Side-chain swaps in a minibinder against a bacterial polyketide cyclase family protein

A tryptophan on a beta strand marked our site, with a leucine and a phenylalanine close by and acidic residues around the rim. It belonged to our target, a bacterial protein of the polyketide cyclase / dehydrase and lipid transport family.

Target sequence: MRSRHVSVWIEAPPDAVYVFASDPGEWPRWAAGLAQGGLRLTAEGWIADSPMGIVRVSFTPANTHGVLDHVVELPSGERVYNPLRVVPAGENESRCEVVFTVRQRAGMTDEQFDADVAAVEADLERLRALLER

Starting minibinder, 76 residues: SEELAKLLRYFEGHKLNEKQIRDLAEYAEEVKAKYGDDYDKIIEVLDDYLKEKAPGLDENARASVIGLVVQAFKNR

Predicted starting complex, target first:
Amino acid sequence: MRSRHVSVWIEAPPDAVYVFASDPGEWPRWAAGLAQGGLRLTAEGWIADSPMGIVRVSFTPANTHGVLDHVVELPSGERVYNPLRVVPAGENESRCEVVFTVRQRAGMTDEQFDADVAAVEADLERLRALLER
Amino acid sequence: SEELAKLLRYFEGHKLNEKQIRDLAEYAEEVKAKYGDDYDKIIEVLDDYLKEKAPGLDENARASVIGLVVQAFKNR
Repeated sequence: MRSRHVSVWIEAPPDAVYVFASDPGEWPRWAAGLAQGGLRLTAEGWIADSPMGIVRVSFTPANTHGVLDHVVELPSGERVYNPLRVVPAGENESRCEVVFTVRQRAGMTDEQFDADVAAVEADLERLRALLER
Repeated sequence: SEELAKLLRYFEGHKLNEKQIRDLAEYAEEVKAKYGDDYDKIIEVLDDYLKEKAPGLDENARASVIGLVVQAFKNR
């Protein structure tokens, strides 16, 4: 199983980036693959209408460690863990790096995996553009 | 309700104004007290409230606001 760590530098404070990216209601503005059709809040959490069908999204609770990891439960019941982190630049509090780990799931071709990587790169670029406006 | 108001201030200036934040924080506490852990009902009631008191918010913005409130209740 392969993984690829995709990242973008954002010229905004890590706290501001985290507050924005941790808000599921803002995800439709940048996370096209998961949230372009919108996210709906239910008692059990967030539901998205994705290309894979109706999925349930479980977000890591708000934290001070930049963790935005989320679990997508597919209609099959398969759970996909998505690492996503806001990483501070150290002493430079005016910028940060956002890192998404894309994983090749069982049965995913190399071409499908490469397409997912490209889609996440585009998502992170949209996130950067929203936060740097 | 002061705790909720602090959390909701993330939205000040782009989804809610200060009055809406204070009023929502008070109302959300009343709704939680009335419905307990019936989060489907809490979500429905808060969505109806926001449709009336913050009609400029679209569905995603209301979900964002309600999601923050519900998460705060679950963290107690």

Every structure was modelled and every effect on binding computed from those models, with nothing measured.

At the start, the binder's fourth helix lay against that tryptophan, target Trp46, and against target Leu41. Its third helix met the target loop around Ala43, and its first reached target Val19. Each mutant was made from the current lead, the best design up to that point, and compared with it. Swaps always refer to the binder.

1. We began with G67W+Q71E in helix 4, where Gly67 had only grazed target Leu41 and Trp46, and Gln71 had no regular partner. Predicted binding was far stronger, and this became the current lead. Trp67 lay against target Pro24, Leu41, Trp46 and Phe59, while Glu71 still lacked a partner. Covering that nonpolar patch was a tempting explanation, but the paired swaps could not be credited separately.

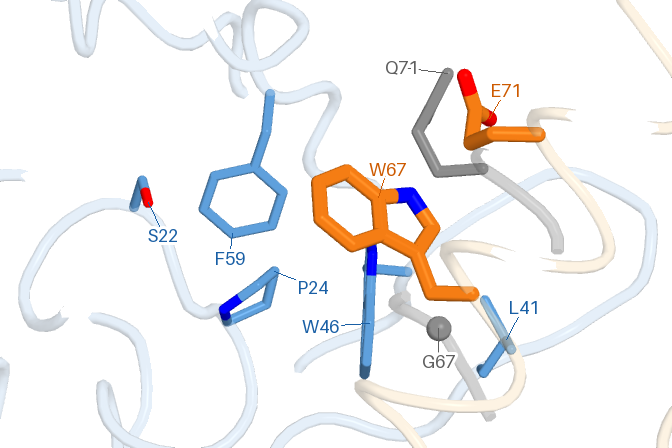
G67W+Q71E near target Pro24, Leu41, Trp46 and Phe59, with old side chains gray, new ones orange and target residues blue. Each close-up shows one of several predicted models, with close polar atoms joined by dashes; the text counts only contacts that most of the models share.

2. Next came Y10F+E12F+N75Q. In helix 1, Tyr10 had touched target Val19 and hydrogen-bonded to target Ser22; Glu12, like Asn75 in helix 4, had no lasting contact. The combination was predicted to be helpful and was carried forward. Phe10 kept the Val19 contact without the hydrogen bond, Phe12 met target Asp23, and Gln75 reached target Pro61. Removing a negative charge near the acidic rim may have contributed.

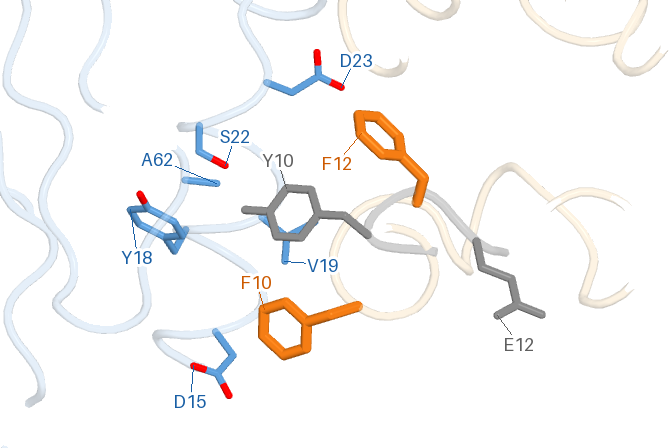
Y10F+E12F beside target Tyr18, Val19, Ser22 and Asp23.

3. L7F+L68R replaced two leucines: Leu7 in helix 1 had no stable contact, and Leu68 in helix 4 only brushed target Ala62. Predicted binding improved, so both swaps joined the current lead. Phe7 rested on Ala62, Arg68 hydrogen-bonded to the backbone and side chain of target Ser22, and binder Glu71 gained a bond to the Ala62 backbone. Arginine's reach and multiple donors plausibly suited this polar edge, though two contacts elsewhere were lost.

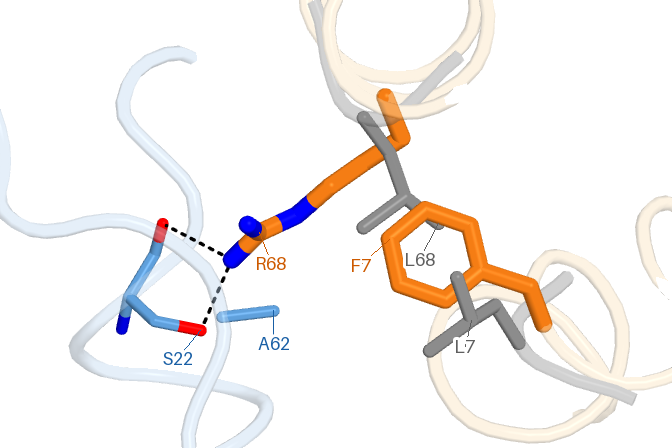
L7F+L68R with target Ser22 and Ala62.

4. In F12A+W67G+R68L, the outgoing residues were Phe12, by now only skimming target Asp23, Trp67 on the nonpolar patch, and Arg68 at target Ser22. Predicted binding was weaker, and the current lead stayed. Ala12 and Leu68 found no regular partners, and Gly67 hardly reached the patch. Lost packing or lost hydrogen bonds could have been responsible.

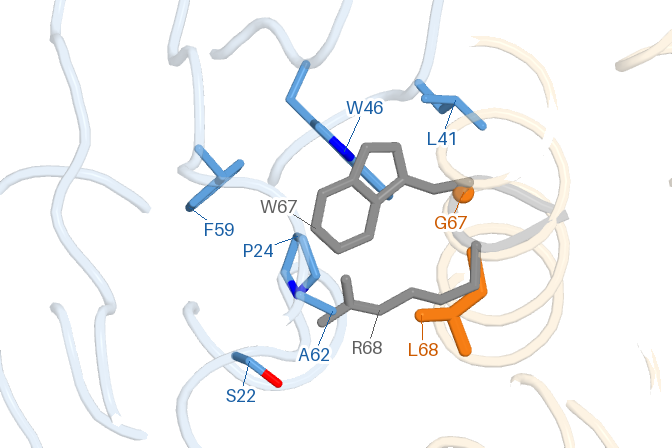
W67G+R68L among target Ser22, Pro24, Leu41 and Trp46.

5. K15G+E71D altered a loop lysine that formed salt bridges with target Asp23 and Glu26, and the glutamate bonded to the backbone of target Ala62. The pair was predicted to destabilize the complex greatly and was dropped. Neither new residue held a contact, and the binder shifted, rearranging the contacts of helix 1. Glycine offered no charge and aspartate was probably too short, but their shares of the damage were unknown.

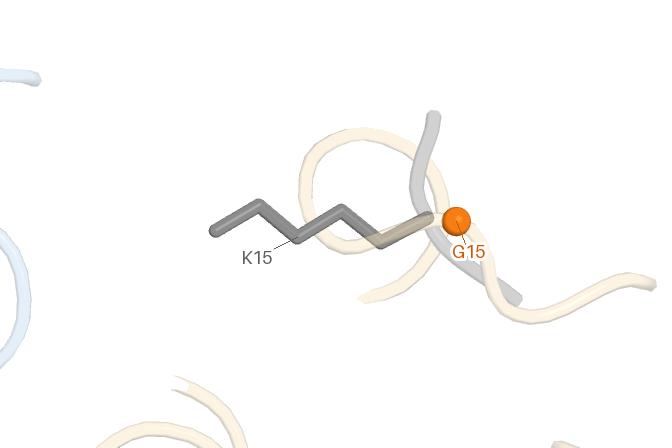
K15G, with the old binder laid onto the new pose and no target residue near enough to draw.

6. With I66L+E71Y we stayed in helix 4, where Ile66 had leaned on target Leu41 and Glu71 had bonded to target Ala62. Predicted binding was reduced, and neither swap was kept. Leu66 scarcely reached Leu41, Tyr71 traded the hydrogen bond for contact with target Pro61, and binder Ile43 lost target Thr42. Either the altered branching or the missing bond might explain the result.

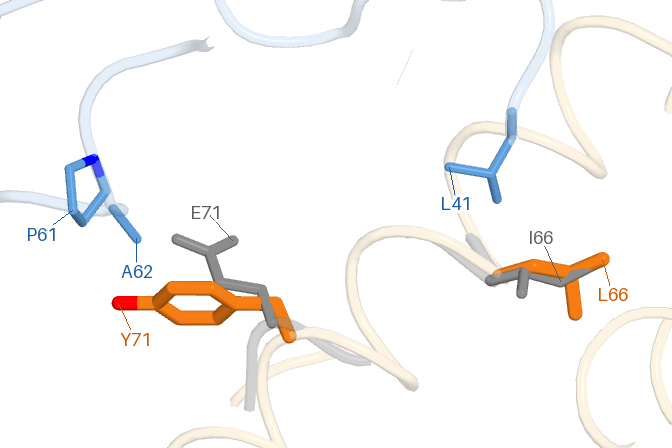
I66L+E71Y beside target Leu41, Pro61 and Ala62.

7. D40E+Q75N changed side-chain lengths. Asp40 in helix 3 had sat near the like-charged target Glu44, and Gln75 now touched target Pro61 only lightly. Predicted binding was essentially unchanged, and the current lead stood. Glu40 grazed target Ala43 and Asn75 grazed Pro61. Binder Tyr39, Ile43 and Lys74 lost contacts with target Thr42 or Ala43, suggesting that this edge contributed little.

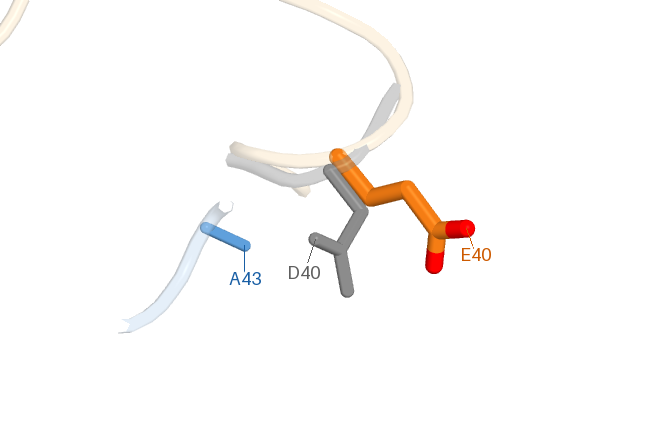
D40E next to target Ala43.

8. W67G+R68L again removed the tryptophan from the nonpolar patch and the arginine from target Ser22, this time leaving binder Phe12 in place. The mutant was predicted to be harmful and was set aside. Gly67 made only glancing contacts, and Leu68 brushed target Ala62 without replacing the hydrogen bonds. Evidently the loss in mutant 4 had not required F12A.

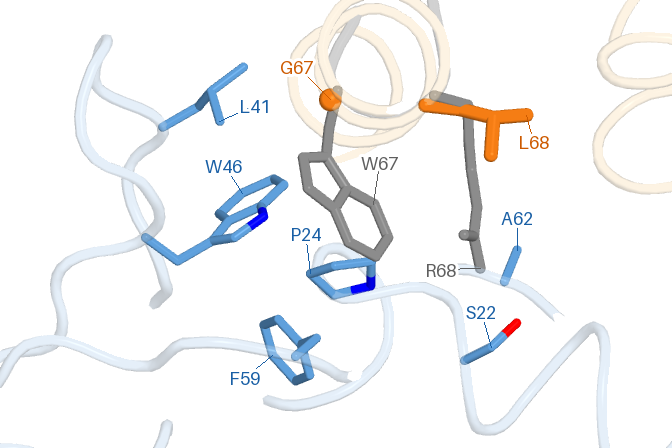
W67G+R68L with target Ser22, Leu41, Trp46 and Ala62.

9. F12R+Y39R+I66W spanned three helices. Phe12 had skimmed target Asp23, Tyr39 had rested on target Ala43, and Ile66 on target Leu41. Far weaker predicted binding ruled this mutant out. The binder could not be placed reliably, so there were no new contacts to interpret. Crowding by tryptophan at position 66 was one possibility.

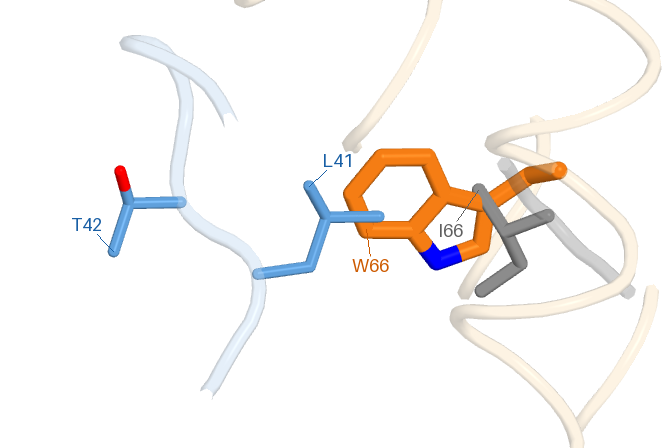
I66W near target Leu41 and Thr42.

10. N17T+D40E paired a swap at loop residue Asn17, which had no regular partner, with the lengthening of Asp40 near target Glu44. The swaps were predicted to be harmless but offered no gain, and were not adopted. Thr17 stayed unengaged, Glu40 brushed target Ala43, and binder Tyr39 lost its contact with that alanine, which again looked dispensable.

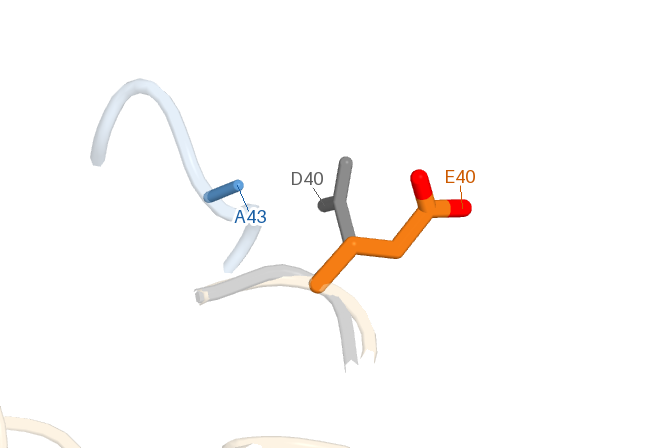
D40E alongside target Ala43.

11. D40E+W67G combined the same swap near target Glu44 with removal of the ring covering target Pro24, Leu41, Trp46 and Phe59. Predicted binding was about the same, so the current lead remained. Glu40 and Gly67 made only faint contacts. Trp67 thus seemed less important than it looked, which pointed to Arg68 in mutants 4 and 8, although that arginine was never removed alone.

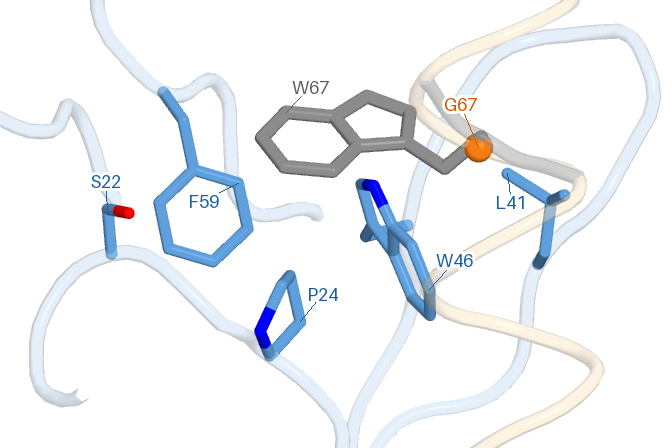
W67G over target Pro24, Leu41, Trp46 and Phe59.

12. W67G+Q75N took the same ring off the patch and shortened the glutamine at the edge of target Pro61. This too left predicted binding roughly unchanged, and the current lead in place. Gly67 grazed target Leu41 and Trp46, and Asn75 grazed Pro61. The contacts did not explain why so much packing was expendable. Perhaps Q71E had mattered in mutant 1, or later swaps had made the tryptophan redundant.

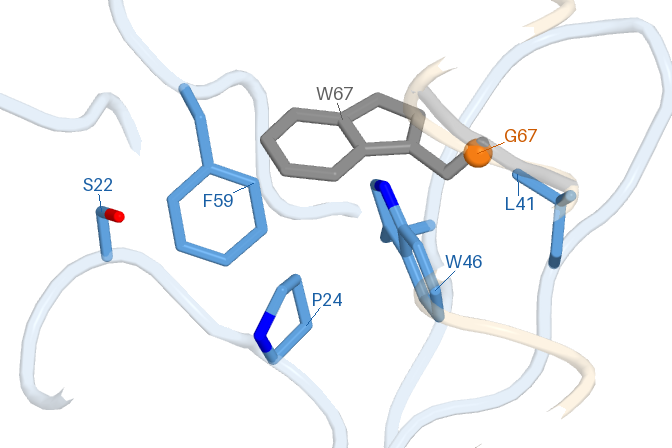
W67G facing target Leu41, Trp46 and their neighbours.

13. For F11W+D40H, the old residues were Phe11 in helix 1, set against target Tyr18 and Ala62, and Asp40 near target Glu44. Predicted binding was sharply reduced, and the mutant was discarded. Trp11 kept both partners and added target Val19, while His40 brushed target Ala43. However, binder Phe7 and Glu71 lost Ala62, and binder Tyr39 lost Ala43. The larger ring may have displaced its neighbours, though histidine could also have contributed.

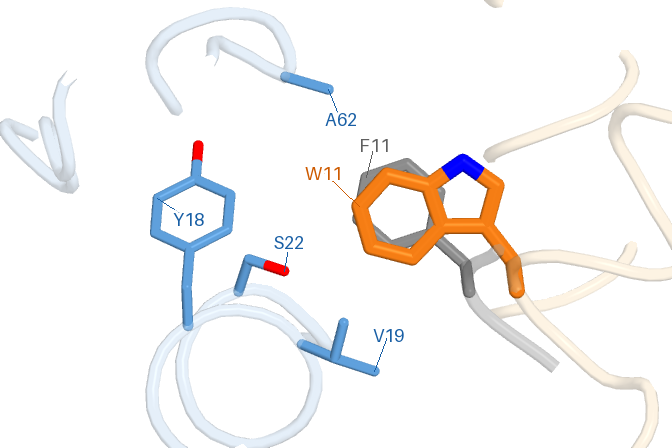
F11W among target Tyr18, Val19, Ser22 and Ala62.

14. Y39W+I66F+W67Y changed the residues lying on target Ala43, target Leu41 and the wider nonpolar patch, respectively. Together they were predicted to be very harmful, and none was retained. Trp39 had no lasting contact, Phe66 hardly met Leu41, and Tyr67 kept only target Pro24 and Trp46. Since even glycine had been tolerated at 67, an ill-fitting ring at 66 was a reasonable suspect.

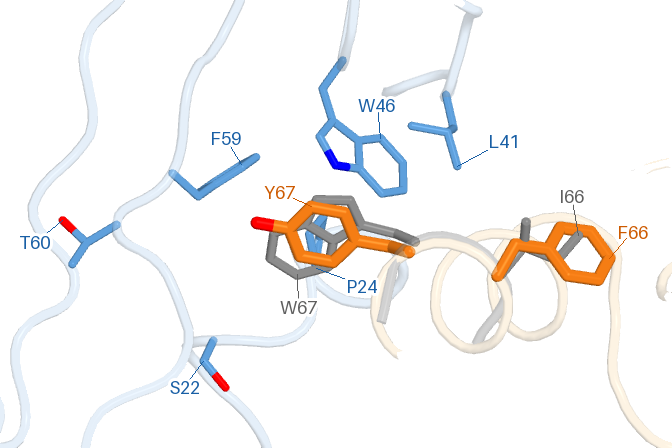
I66F+W67Y near target Pro24, Leu41, Trp46 and Phe59.

15. In H14F+Y39W+Q75S, loop residue His14 had lightly touched target Val19, Tyr39 had rested on target Ala43, and Gln75 had skimmed target Pro61. Predicted binding hardly moved, and the current lead was kept. Phe14 and Ser75 had no regular partners, while Trp39 held the Ala43 contact. Its tolerance here strengthened the suspicion against Phe66 in mutant 14.

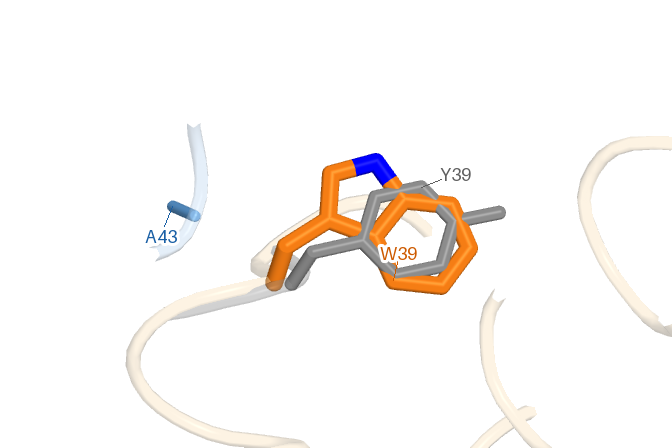
Y39W beside target Ala43.

16. F10I+Y39E+Q75F replaced Phe10, which lay against target Tyr18 and Val19, along with Tyr39 at target Ala43 and Gln75 near target Pro61. The set was predicted neither to stabilize nor to destabilize the complex appreciably, and was not taken up. Ile10 only grazed Val19, which binder Phe11 now reached; Glu39 kept Ala43, and Phe75 settled on Pro61. Gains and losses may have cancelled.

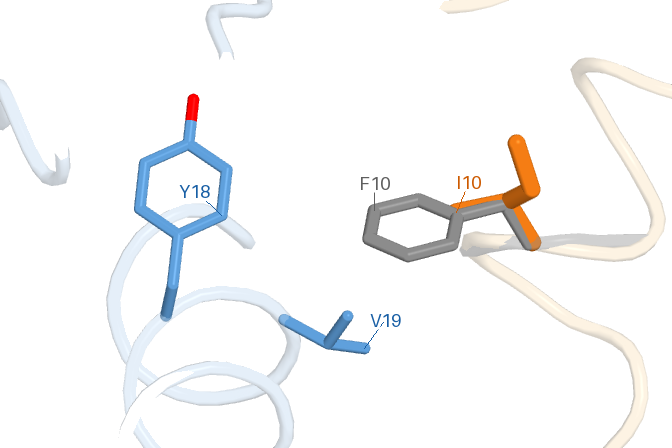
F10I with target Tyr18 and Val19.

The best design overall was mutant 3, carrying L7F+Y10F+E12F+G67W+L68R+Q71E+N75Q. Its predicted binding was far stronger than that of the start, and its interface was modelled with confidence.

Final sequence: SEELAKFLRFFFGHKLNEKQIRDLAEYAEEVKAKYGDDYDKIIEVLDDYLKEKAPGLDENARASVIWRVVEAFKQR

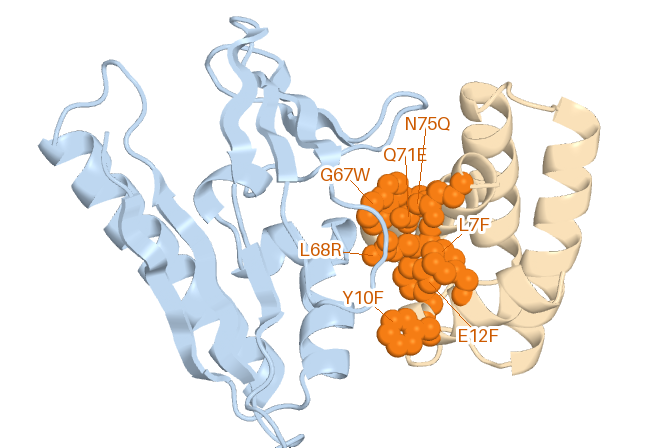
The whole final complex, with the target pale blue, the binder pale orange and side chains that differ from the start as orange spheres.

So what did this target want? The predictions favored well-fitted nonpolar side chains flanked by long polar ones, though every assignment was inferred from combined swaps. On the binder, that meant Ile66 against target Leu41, and phenylalanines at 7 and 11 around target Ala62 and Tyr18. It also meant positive Lys15 at target Asp23 and Glu26, Arg68 donating hydrogen bonds to target Ser22, and Glu71 reaching the backbone of target Ala62.

Binder Trp67 covered the patch around target Trp46, yet could be lost at little predicted cost while Arg68 remained. Binder positions 10, 14, 17, 39, 40 and 75 each accepted at least one alternative. The combinations to avoid, by these predictions, were those that enlarged or rebranched Ile66, put tryptophan at 11, or gave up the polar contacts at 15, 68 and 71.